# Fitting an antibody Fv to the phage 186 TUM protein

A tryptophan on a helix near the C-terminus, flanked by hydrophobic and acidic side chains, marked the binding site on the SOS operon TUM protein of Escherichia phage 186. A series of antibody Fv variants was ranked against this target.

Target sequence: MDRELNEHVMIERVEMIARLTAEGTCQERDREIALNLIAEIARGNLMKNNNFSVVFSAPPVGETFAKEGKVKVNITLDKDQKIGQPVIDAFQCELTKRIQSVFPSTRVTVKKGSMTGVELMGFDKDSDREALDSILQEVWEDESWR

Starting Fv: VH: QVQLQESGPGLVKPSETLSLTCTVSGFSVSKKILHWVRQAPGKGLEWLGVIYTPEFAFYNTPFTSRLTISVDTSKNQFSLKLSSVTAADTAVYYCARMIGTYFDHWGQGTLVTVSS VL: EIVLTQSPDFQSVTPKEKVTITCRASQSVNKRLHWYQQKPDQSPKLLIKHASERVSGIPSRFSGSGSGTDFTLTINSLEAEDAATYYCQQHSFGMTTFGQGTKLEIK

A model of the two together, with the target as the first chain:
């Protein structure tokens, strides 16, 4: 498939969705759907084009995105374990990828501190907390991302 | 057959470092999750910590400044070091293998007495 | 930290009777609550995993139930060999906690 044509079509789709959402009288659910579609198209383009790094800015404002700043997974790694920064960066990348495949709006941070620990913010359901626990345990047990 | 065996000195002086080794057979320490648990005489089980990989260990809060857990994949062993011990650290020390979130195998335990 | 509180701390029981031990978690652990038996001078032994799943080789008189925060271990016809201390346990987000233990003795 022609990469330039595919990227052009994706940009046109994003522009059309954003314009119709902004100009139309949309119900709240319709705006949420539109913003999610834009986010999916943008994520797909970032994965296909490795030249896009961190240029992609914050997603548009909406009710789905109103919770983004409150939904967090904060990981502290014990600084005394002498973990190299490349391993930390790989861990954050892999953990972010797996968490966001289930909870797309989740902000994941990894830092060094006095003891290894996990903090969750904005996860109220027992099933969501269990899913996060399972993901974390799988990443800690998986040797392939290191 | 899966086996875990704790070893180390049975007597440690106060203020010194307690060092224990868990030797495993029937599985690789790189493929399974191993924990340290202790039990003071006549008391309940007290979790000390876990190591998922050489880089990722979790310690029970009271022990974070004194406890180090490490693994040696070439010897199929994992180890505990607890610094600055007191009589309160006298206990039977167990290593245990975790599957998912439960412990399916435990070592026999080794008594460590902290005494002058 | 998830605190597990067992009840009772101690129980003296007549053989053949039904025994019930409870474990209450300070936060939901869903079904990730496990039971262990420890006889004097022995290592703990897994009895029940995931609240209700009896481990291979454990007698059918042992059963477990519960979900969330409230869990029960039941021994439906106590035998003399069941005299031991029983512990509940959970593990979540890299941290393990045990209940304080329940000691059963035979009258």
């Amino acid at each position: 498939m022609d990469r330039e044509l595919n990227e052009h079509v994706m940009i046109e789709r994003v522009e059309m969705i954003a314009r119709l959402t902004a100009e139309g009288t949309c119900q709240e659910r319709d705006r949420e759907i539109a913003l999610n579609l834009i986010a999916e198209i943008a994520r797909g383009n970032l994965m296909k084009n490795n030249n896009f790094s961190v240029v992609f800015s914050a997603p548009p404002v909406g009710e789905t995105f109103a919770k983004e700043g409150k939904v967090k997974v904060n990981i502290t790694l014990d600084k005394d374990q002498k973990i190299g920064q490349p391993v930390i960066d790989a861990f954050q990348c892999e953990l972010t990828k797996r968490i966001q495949s289930v909870f797309p709006s989740t902000r994941v941070t990894v830092k060094k501190g006095s003891m290894t620990g996990v903090e969750l913010m904005g996860f109220d359901k027992d099933s969501d907390r269990e899913a996060l626990d399972s993901i974390l345990q799988e990443v800690w047990e998986d040797e392939s991302w290191r | 057959q899966v086996q875990l065996q704790e070893s180390g000195p049975g007597l440690v002086k106060p203020s010194e470092t307690l060092s224990l080794t868990c030797t495993v057979s029937g599985f690789s320490v790189s493929k399974k999750i191993l924990h340290w648990v202790r039990q003071a005489p006549g008391k309940g089980l007290e979790w000390l910590g876990v190591i998922y990989t050489p880089e990722f260990a979790f310690y029970n809060t009271p022990f974070t400044s004194r406890l180090t857990i490490s693994v040696d994949t070439s010897k199929n062993q994992f180890s505990l070091k607890l610094s600055s011990v007191t009589a309160a650290d006298t206990a039977v020390y167990y290593c245990a293998r975790m599957i998912g979130t439960y412990f399916d195998h435990w070592g026999q335990g080794t008594l460590v007495t902290v005494s002058s | 930290e998830i605190v597990l509180t067992q009840s009772p701390d101690f129980q003296s029981v007549t053989p053949k009777e039904k025994v019930t031990i409870t474990c209450r978690a300070s936060q939901s652990v869903n079904k990730r609550l496990h039971w262990y038996q420890q006889k004097p001078d022995q290592s703990p032994k897994l009895l029940i995993k995931h609240a209700s799943e009896r481990v291979s080789g454990i007698p059918s008189r042992f059963s477990g139930s519960g979900s969330g925060t409230d869990f029960t271990l039941t021994i439906n016809s106590l035998e003399a060999e069941d005299a031991a201390t029983y512990y509940c346990q959970q593990h979540s987000f890299g941290m393990t906690t045990f209940g304080q233990g329940t000691k059963l003795e035979i009258k």

All structures and mutational effects were computed, not measured. The prefixes H: and L: denote the antibody's heavy and light chains, each numbered sequentially, and unprefixed residues belong to the target. The parent sequence was the best design at the time of each trial.

Initially, H:Tyr52, H:Phe56 and H:Phe58 of CDR-H2 surrounded that tryptophan, Trp140, while the light chain met Glu130, Asp133 and Leu136.

## Trial 1: H:I33R

H:I33R was flagged as possibly neutral for predicted affinity. In CDR-H1, isoleucine had rested against Glu141. Arginine added a salt bridge there and a hydrogen bond to Gln137, but the H:Gly100 bond to Gln137 and the L:Arg32 bridge to Glu130 disappeared, perhaps cancelling the benefit. The mutation was not kept.

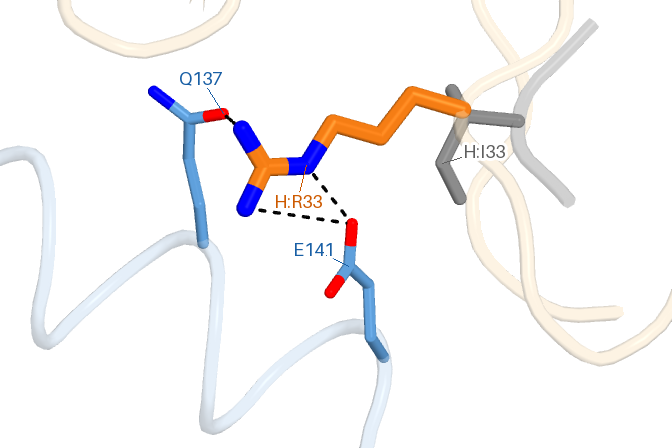
H:I33R beside Gln137 and Glu141, with the old side chain gray, the new one orange and target residues blue. Each close-up shows one of several predicted models, with close polar atoms joined by dashes; the description keeps to bonds found in a majority of the models.

## Trial 2: H:E55D and L:N30S

Against the target, the H:E55D, L:N30S form was predicted to perform worse than the parent sequence. Serine preserved asparagine's hydrogen bond to Glu130, and aspartate, like glutamate, only grazed the target. The Fv shifted, separating H:Ile33 from Glu141 and H:Phe56 from Phe91. Neither mutation could be blamed individually.

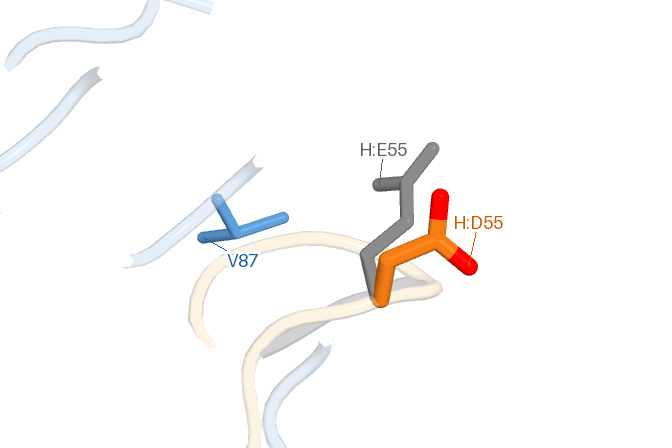
H:E55D near Val87, with the old binder overlaid on the new pose.

## Trial 3: H:A57Y

With H:A57Y engineered in, the Fv was expected to be a looser partner. The alanine backbone had hydrogen-bonded to Gln81 and Thr116. Tyrosine instead leaned on Asn50 and Gln81, while L:Phe93 left Val118 and Leu132, suggesting that the added bulk unsettled both chains.

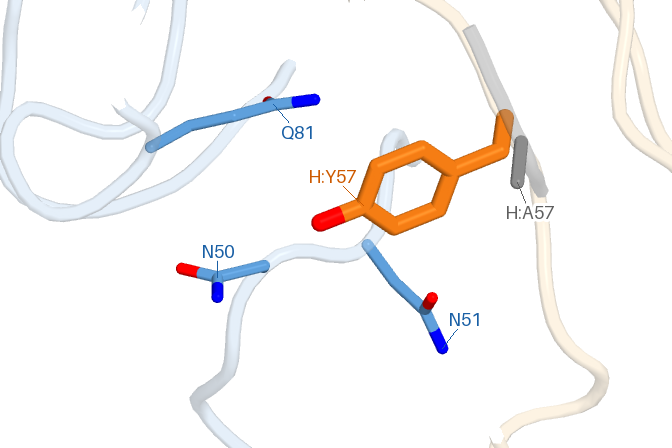
H:A57Y near Asn50, Asn51 and Gln81, with the old binder overlaid.

## Trial 4: L:H91N

The model suggested that L:H91N hindered recognition. Both side chains at this CDR-L3 position merely brushed Asp133 and Gln137. Nearby L:Phe93 lost contact with Leu136, so histidine may have helped support the loop.

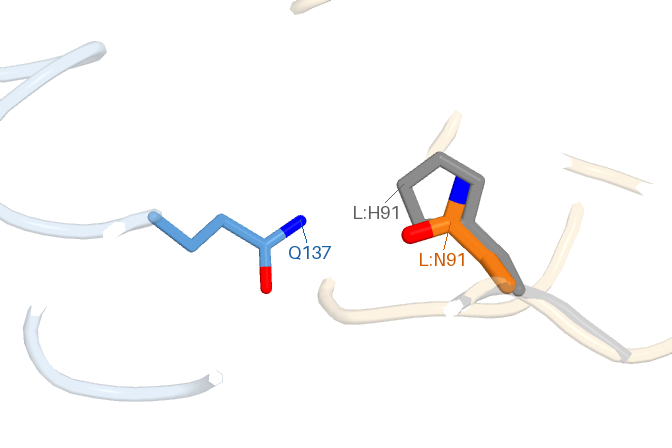
L:H91N beside Gln137.

## Trial 5: H:F56V, H:A57Q, H:F58V and H:Y59L

For H:F56V, H:A57Q, H:F58V and H:Y59L together, the prediction was much looser binding. No reliable arrangement of the complex emerged. The phenylalanines had covered a hydrophobic surface including Leu77, Ile83, Val118 and Trp140, which small valines probably could not span, although the other mutations may have contributed.

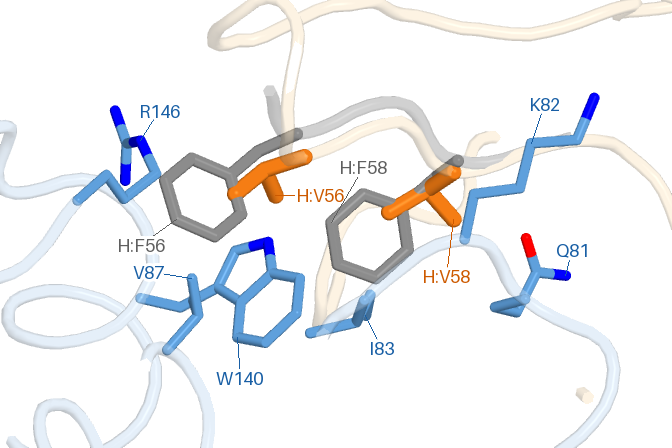
H:F56V and H:F58V near Ile83, Val87 and Trp140, with the old binder overlaid.

## Trial 6: H:G100H

The calculation flagged H:G100H as a possible affinity loss. This CDR-H3 position exchanged its backbone hydrogen bond to Gln137 for bonding to Glu141. Meanwhile H:Phe56 withdrew from Trp140 and Trp145, and the new polar contacts apparently did not repay the lost aromatic packing.

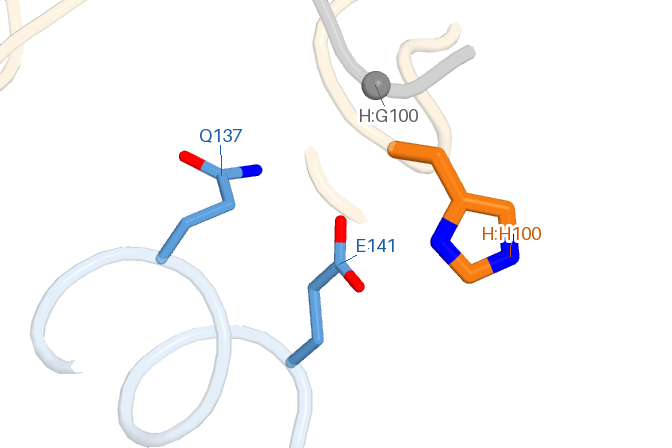
H:G100H beside Gln137 and Glu141.

## Trial 7: H:I33R, H:E55D, H:F56W and H:M98N

The form carrying H:I33R, H:E55D, H:F56W and H:M98N performed far better in the model and became the parent sequence. As the Fv shifted, H:Trp56 retained phenylalanine's partners (Leu77, Ile83, Phe91, Trp140 and Trp145) and also reached Val87 and Arg146. It hydrogen-bonded to the Trp140 backbone, as an indole NH can and a phenyl ring cannot.

H:Asp55 formed a main-chain hydrogen bond with Gly84, as did H:Trp56 and H:Ala57 with Lys82. H:Arg33 made a salt bridge to Glu141, which H:Asn98 scarcely reached. Fuller packing and backbone pairing plausibly explained the gain, but no mutation was isolated.

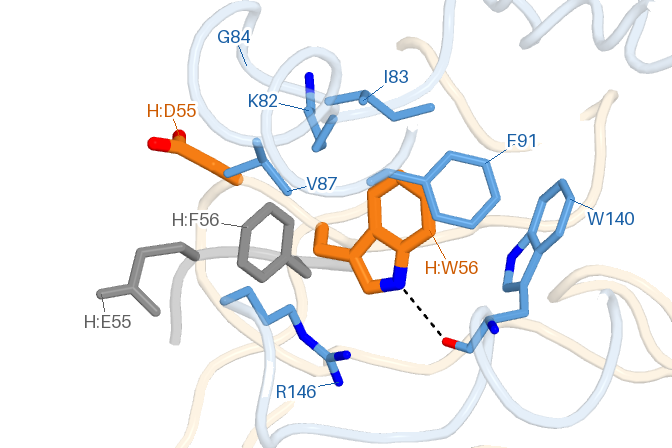
H:F56W and H:E55D near Lys82, Gly84, Val87 and Trp140, with the old binder overlaid.

## Trial 8: L:G94V

Introducing L:G94V was expected to make the Fv a looser partner. Glycine in CDR-L3 had only skimmed Trp140, whereas valine pressed against it. The Fv moved and H:Tyr52 lost its hydrogen bond to Glu141, suggesting that the earlier arrangement had little room for a branched side chain.

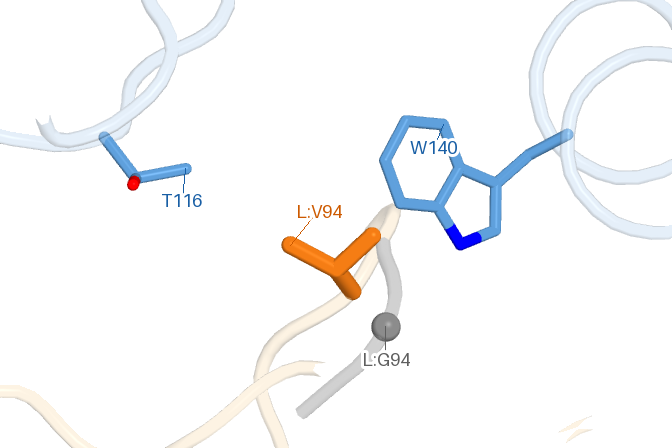
L:G94V beside Thr116 and Trp140.

## Trial 9: H:P54Y

Modelling suggested that H:P54Y left recognition about the same. Proline and tyrosine both lay at the fringe of the interface near Lys82, where the larger ring apparently found little to grip. The parent sequence was retained.

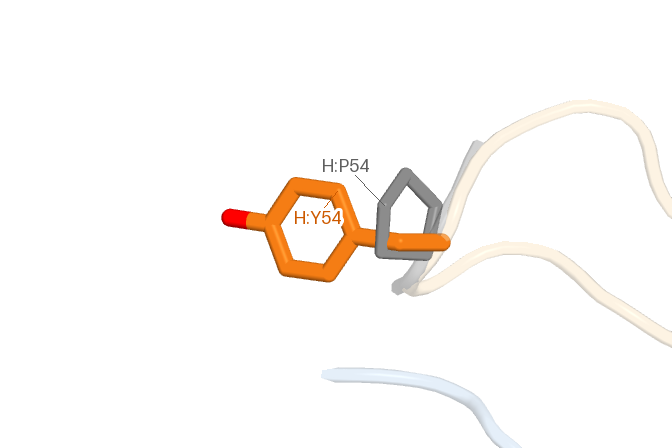
H:P54Y, with no target residue close enough to draw.

## Trial 10: H:W56G and L:F93L

As for H:W56G with L:F93L, predicted binding was far looser, and the Fv could not be placed reliably. Glycine removed the indole from its hydrophobic pocket, while leucine replaced a ring that had contacted Val118, Leu136 and Trp140. Either loss could have mattered.

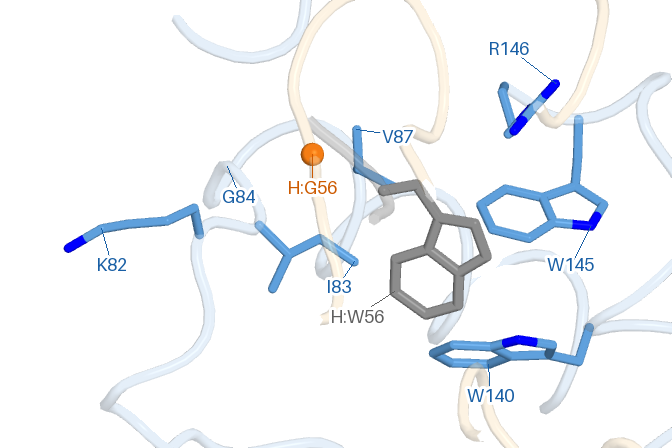
H:W56G near Ile83, Val87, Trp140 and Trp145.

## Trial 11: H:R33A, H:D55E, H:W56F and H:N98M

H:R33A, H:D55E, H:W56F and H:N98M were jointly flagged for a large predicted affinity loss. Alanine gave up the Glu141 salt bridge, and the other mutations restored starting residues. H:Glu55 bridged to Arg146, but it and H:Phe56 lacked the backbone pairing with Gly84 and Lys82, and the smaller ring missed Val87 and Phe91. This supported the interpretation of trial 7 without separating its parts.

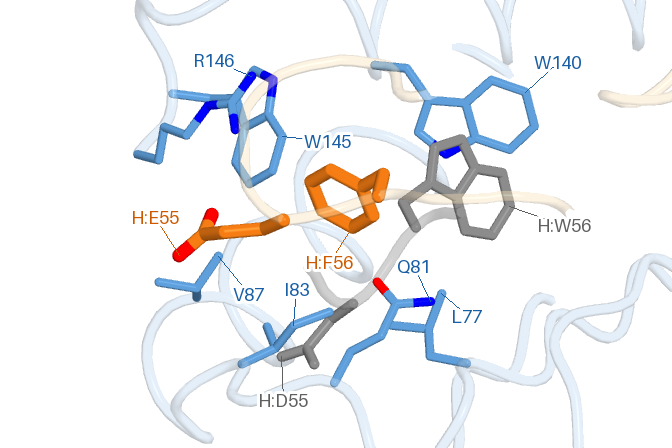
H:W56F and H:D55E near Ile83, Trp140 and Arg146, with the old binder overlaid.

## Trial 12: H:F58L and L:F93T

Against the target, the H:F58L, L:F93T form was computed to fare worse than the parent sequence. Both smaller residues still reached Trp140, but H:Leu58 lost Gln81 and Ile83, and L:Thr93 lost Val118. The broad aromatic rings probably covered the tryptophan's surroundings better.

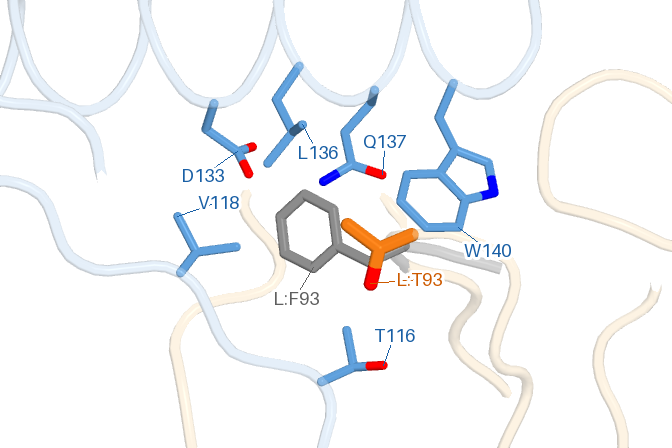
L:F93T near Val118, Leu136, Gln137 and Trp140.

## Trial 13: L:N30S

With L:N30S alone, the Fv was expected to be an essentially unchanged partner. In CDR-L1, asparagine had lightly touched Asp133 and Ser134, whereas serine hydrogen-bonded to Glu130. Such a bond may gain little in competition with water, and H:Arg33 also lost its bond to the Glu141 backbone. The mutation was not kept.

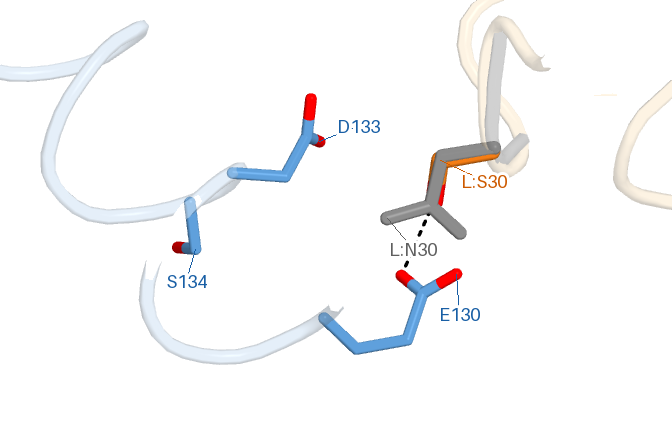
L:N30S near Glu130, Asp133 and Ser134.

## Trial 14: H:F58Y

The model suggested that H:F58Y severely hindered recognition. Tyrosine preserved the contacts with Gln81, Ile83 and Trp140 and added hydrogen bonds to Thr116 and the Asp78 backbone. However, H:Trp56 lost its packing against Leu77, as did H:Tyr52 against Glu141. Accommodating the hydroxyl may have displaced the loop, though the contacts did not fully explain so large a penalty.

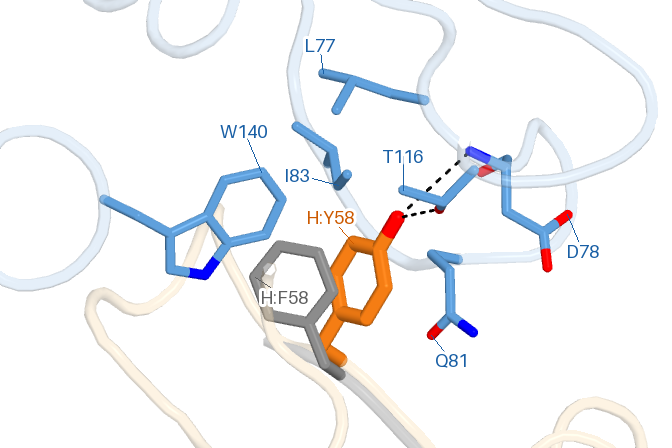
H:F58Y near Leu77, Asp78, Thr116 and Trp140.

## Trial 15: H:R33S and H:W56G

For H:R33S with H:W56G, binding was predicted to be much looser, and no dependable structure resulted. Serine lacked the charge to pair with Glu141, and glycine had no side chain to fill the pocket. The resemblance to trial 10 implicated the missing tryptophan, although H:W56G was not tested alone.

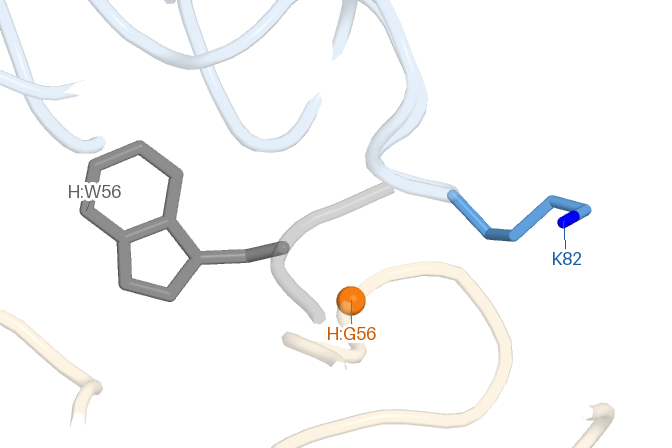
H:W56G near Lys82, with the old binder overlaid.

## Trial 16: H:W56L and H:A57V

The calculation flagged H:W56L with H:A57V as a possible large loss of affinity. Both positions kept their backbone bonds to Lys82, but leucine no longer reached Leu77, Phe91, Trp145 or Arg146 and could not hydrogen-bond to Trp140. The H:Arg33 bridge to Glu141 also broke. Backbone pairing thus seemed insufficient without a filled pocket, though valine's share remained unknown.

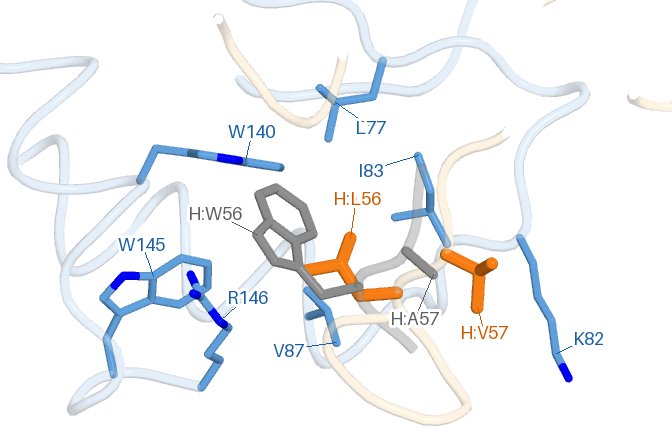
H:W56L and H:A57V near Lys82, Ile83, Val87 and Trp140.

## Trial 17: H:K31G

The H:K31G form was predicted to perform slightly better and became the parent sequence. This CDR-H1 lysine had made no consistent target contact, and glycine only approached Glu143 and Arg146. The contacts did not explain the small gain.

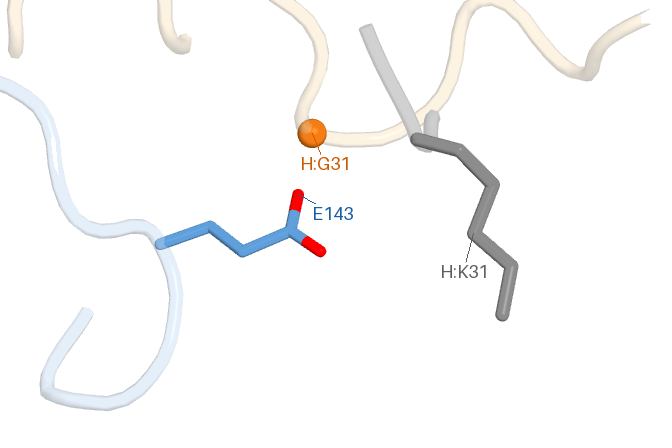
H:K31G near Glu143, with the old binder overlaid.

## Trial 18: H:P54Y and L:N30S

With H:P54Y and L:N30S engineered in, the Fv was expected to be a slightly tighter partner, and both were kept. H:Tyr54 remained peripheral near Lys82, while L:Ser30 hydrogen-bonded to Glu130 where asparagine had bonded to Asp133. H:Asp55 moved its packing from Gly84 to Val87. Each mutation had appeared neutral in the previous parent sequence, so neither earned individual credit.

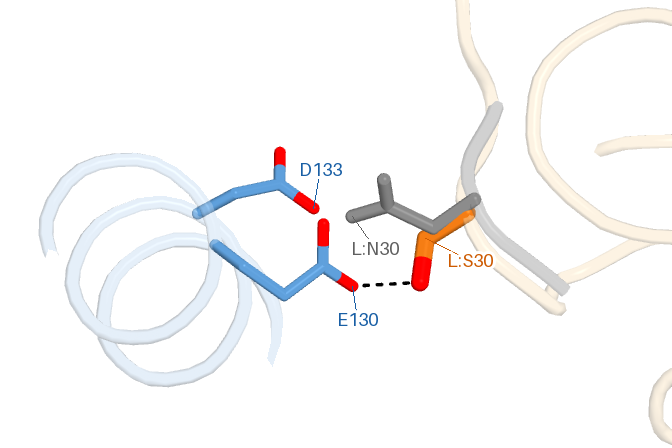
L:N30S near Glu130 and Asp133.

## What the target wanted from a binder

The best design came from trial 18 and ranked far above the start in predicted binding, with a confidently modelled interface. It carried H:K31G, H:I33R, H:P54Y, H:E55D, H:F56W, H:M98N and L:N30S.

Final Fv: VH: QVQLQESGPGLVKPSETLSLTCTVSGFSVSGKRLHWVRQAPGKGLEWLGVIYTYDWAFYNTPFTSRLTISVDTSKNQFSLKLSSVTAADTAVYYCARNIGTYFDHWGQGTLVTVSS VL: EIVLTQSPDFQSVTPKEKVTITCRASQSVSKRLHWYQQKPDQSPKLLIKHASERVSGIPSRFSGSGSGTDFTLTINSLEAEDAATYYCQQHSFGMTTFGQGTKLEIK

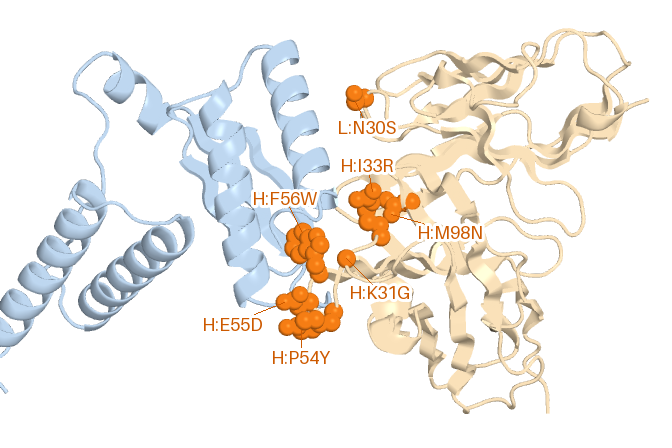
The final complex, with the target pale blue, the binder pale orange and side chains that differ from the start as orange spheres.

The predictions favored an aromatic core around Trp140: H:Trp56 in the pocket lined by Leu77, Ile83, Val87, Phe91 and Trp145, supported by H:Phe58 and L:Phe93. In the best designs, compact H:Asp55 and H:Ala57 paired their backbones with Gly84 and Lys82. Basic and polar side chains met the acidic helix, with H:Arg33, H:Tyr52 and L:His91 at Glu141, L:Arg32 at Asp133 and L:Ser30 at Glu130.

The predictions disfavored variants that shrank the core aromatics, added a hydroxyl to H:Phe58, replaced L:His91 with asparagine, or placed bulk at H:Ala57, H:Gly100 or L:Gly94. Extra hydrogen bonds were generally a poor trade for lost packing in the core.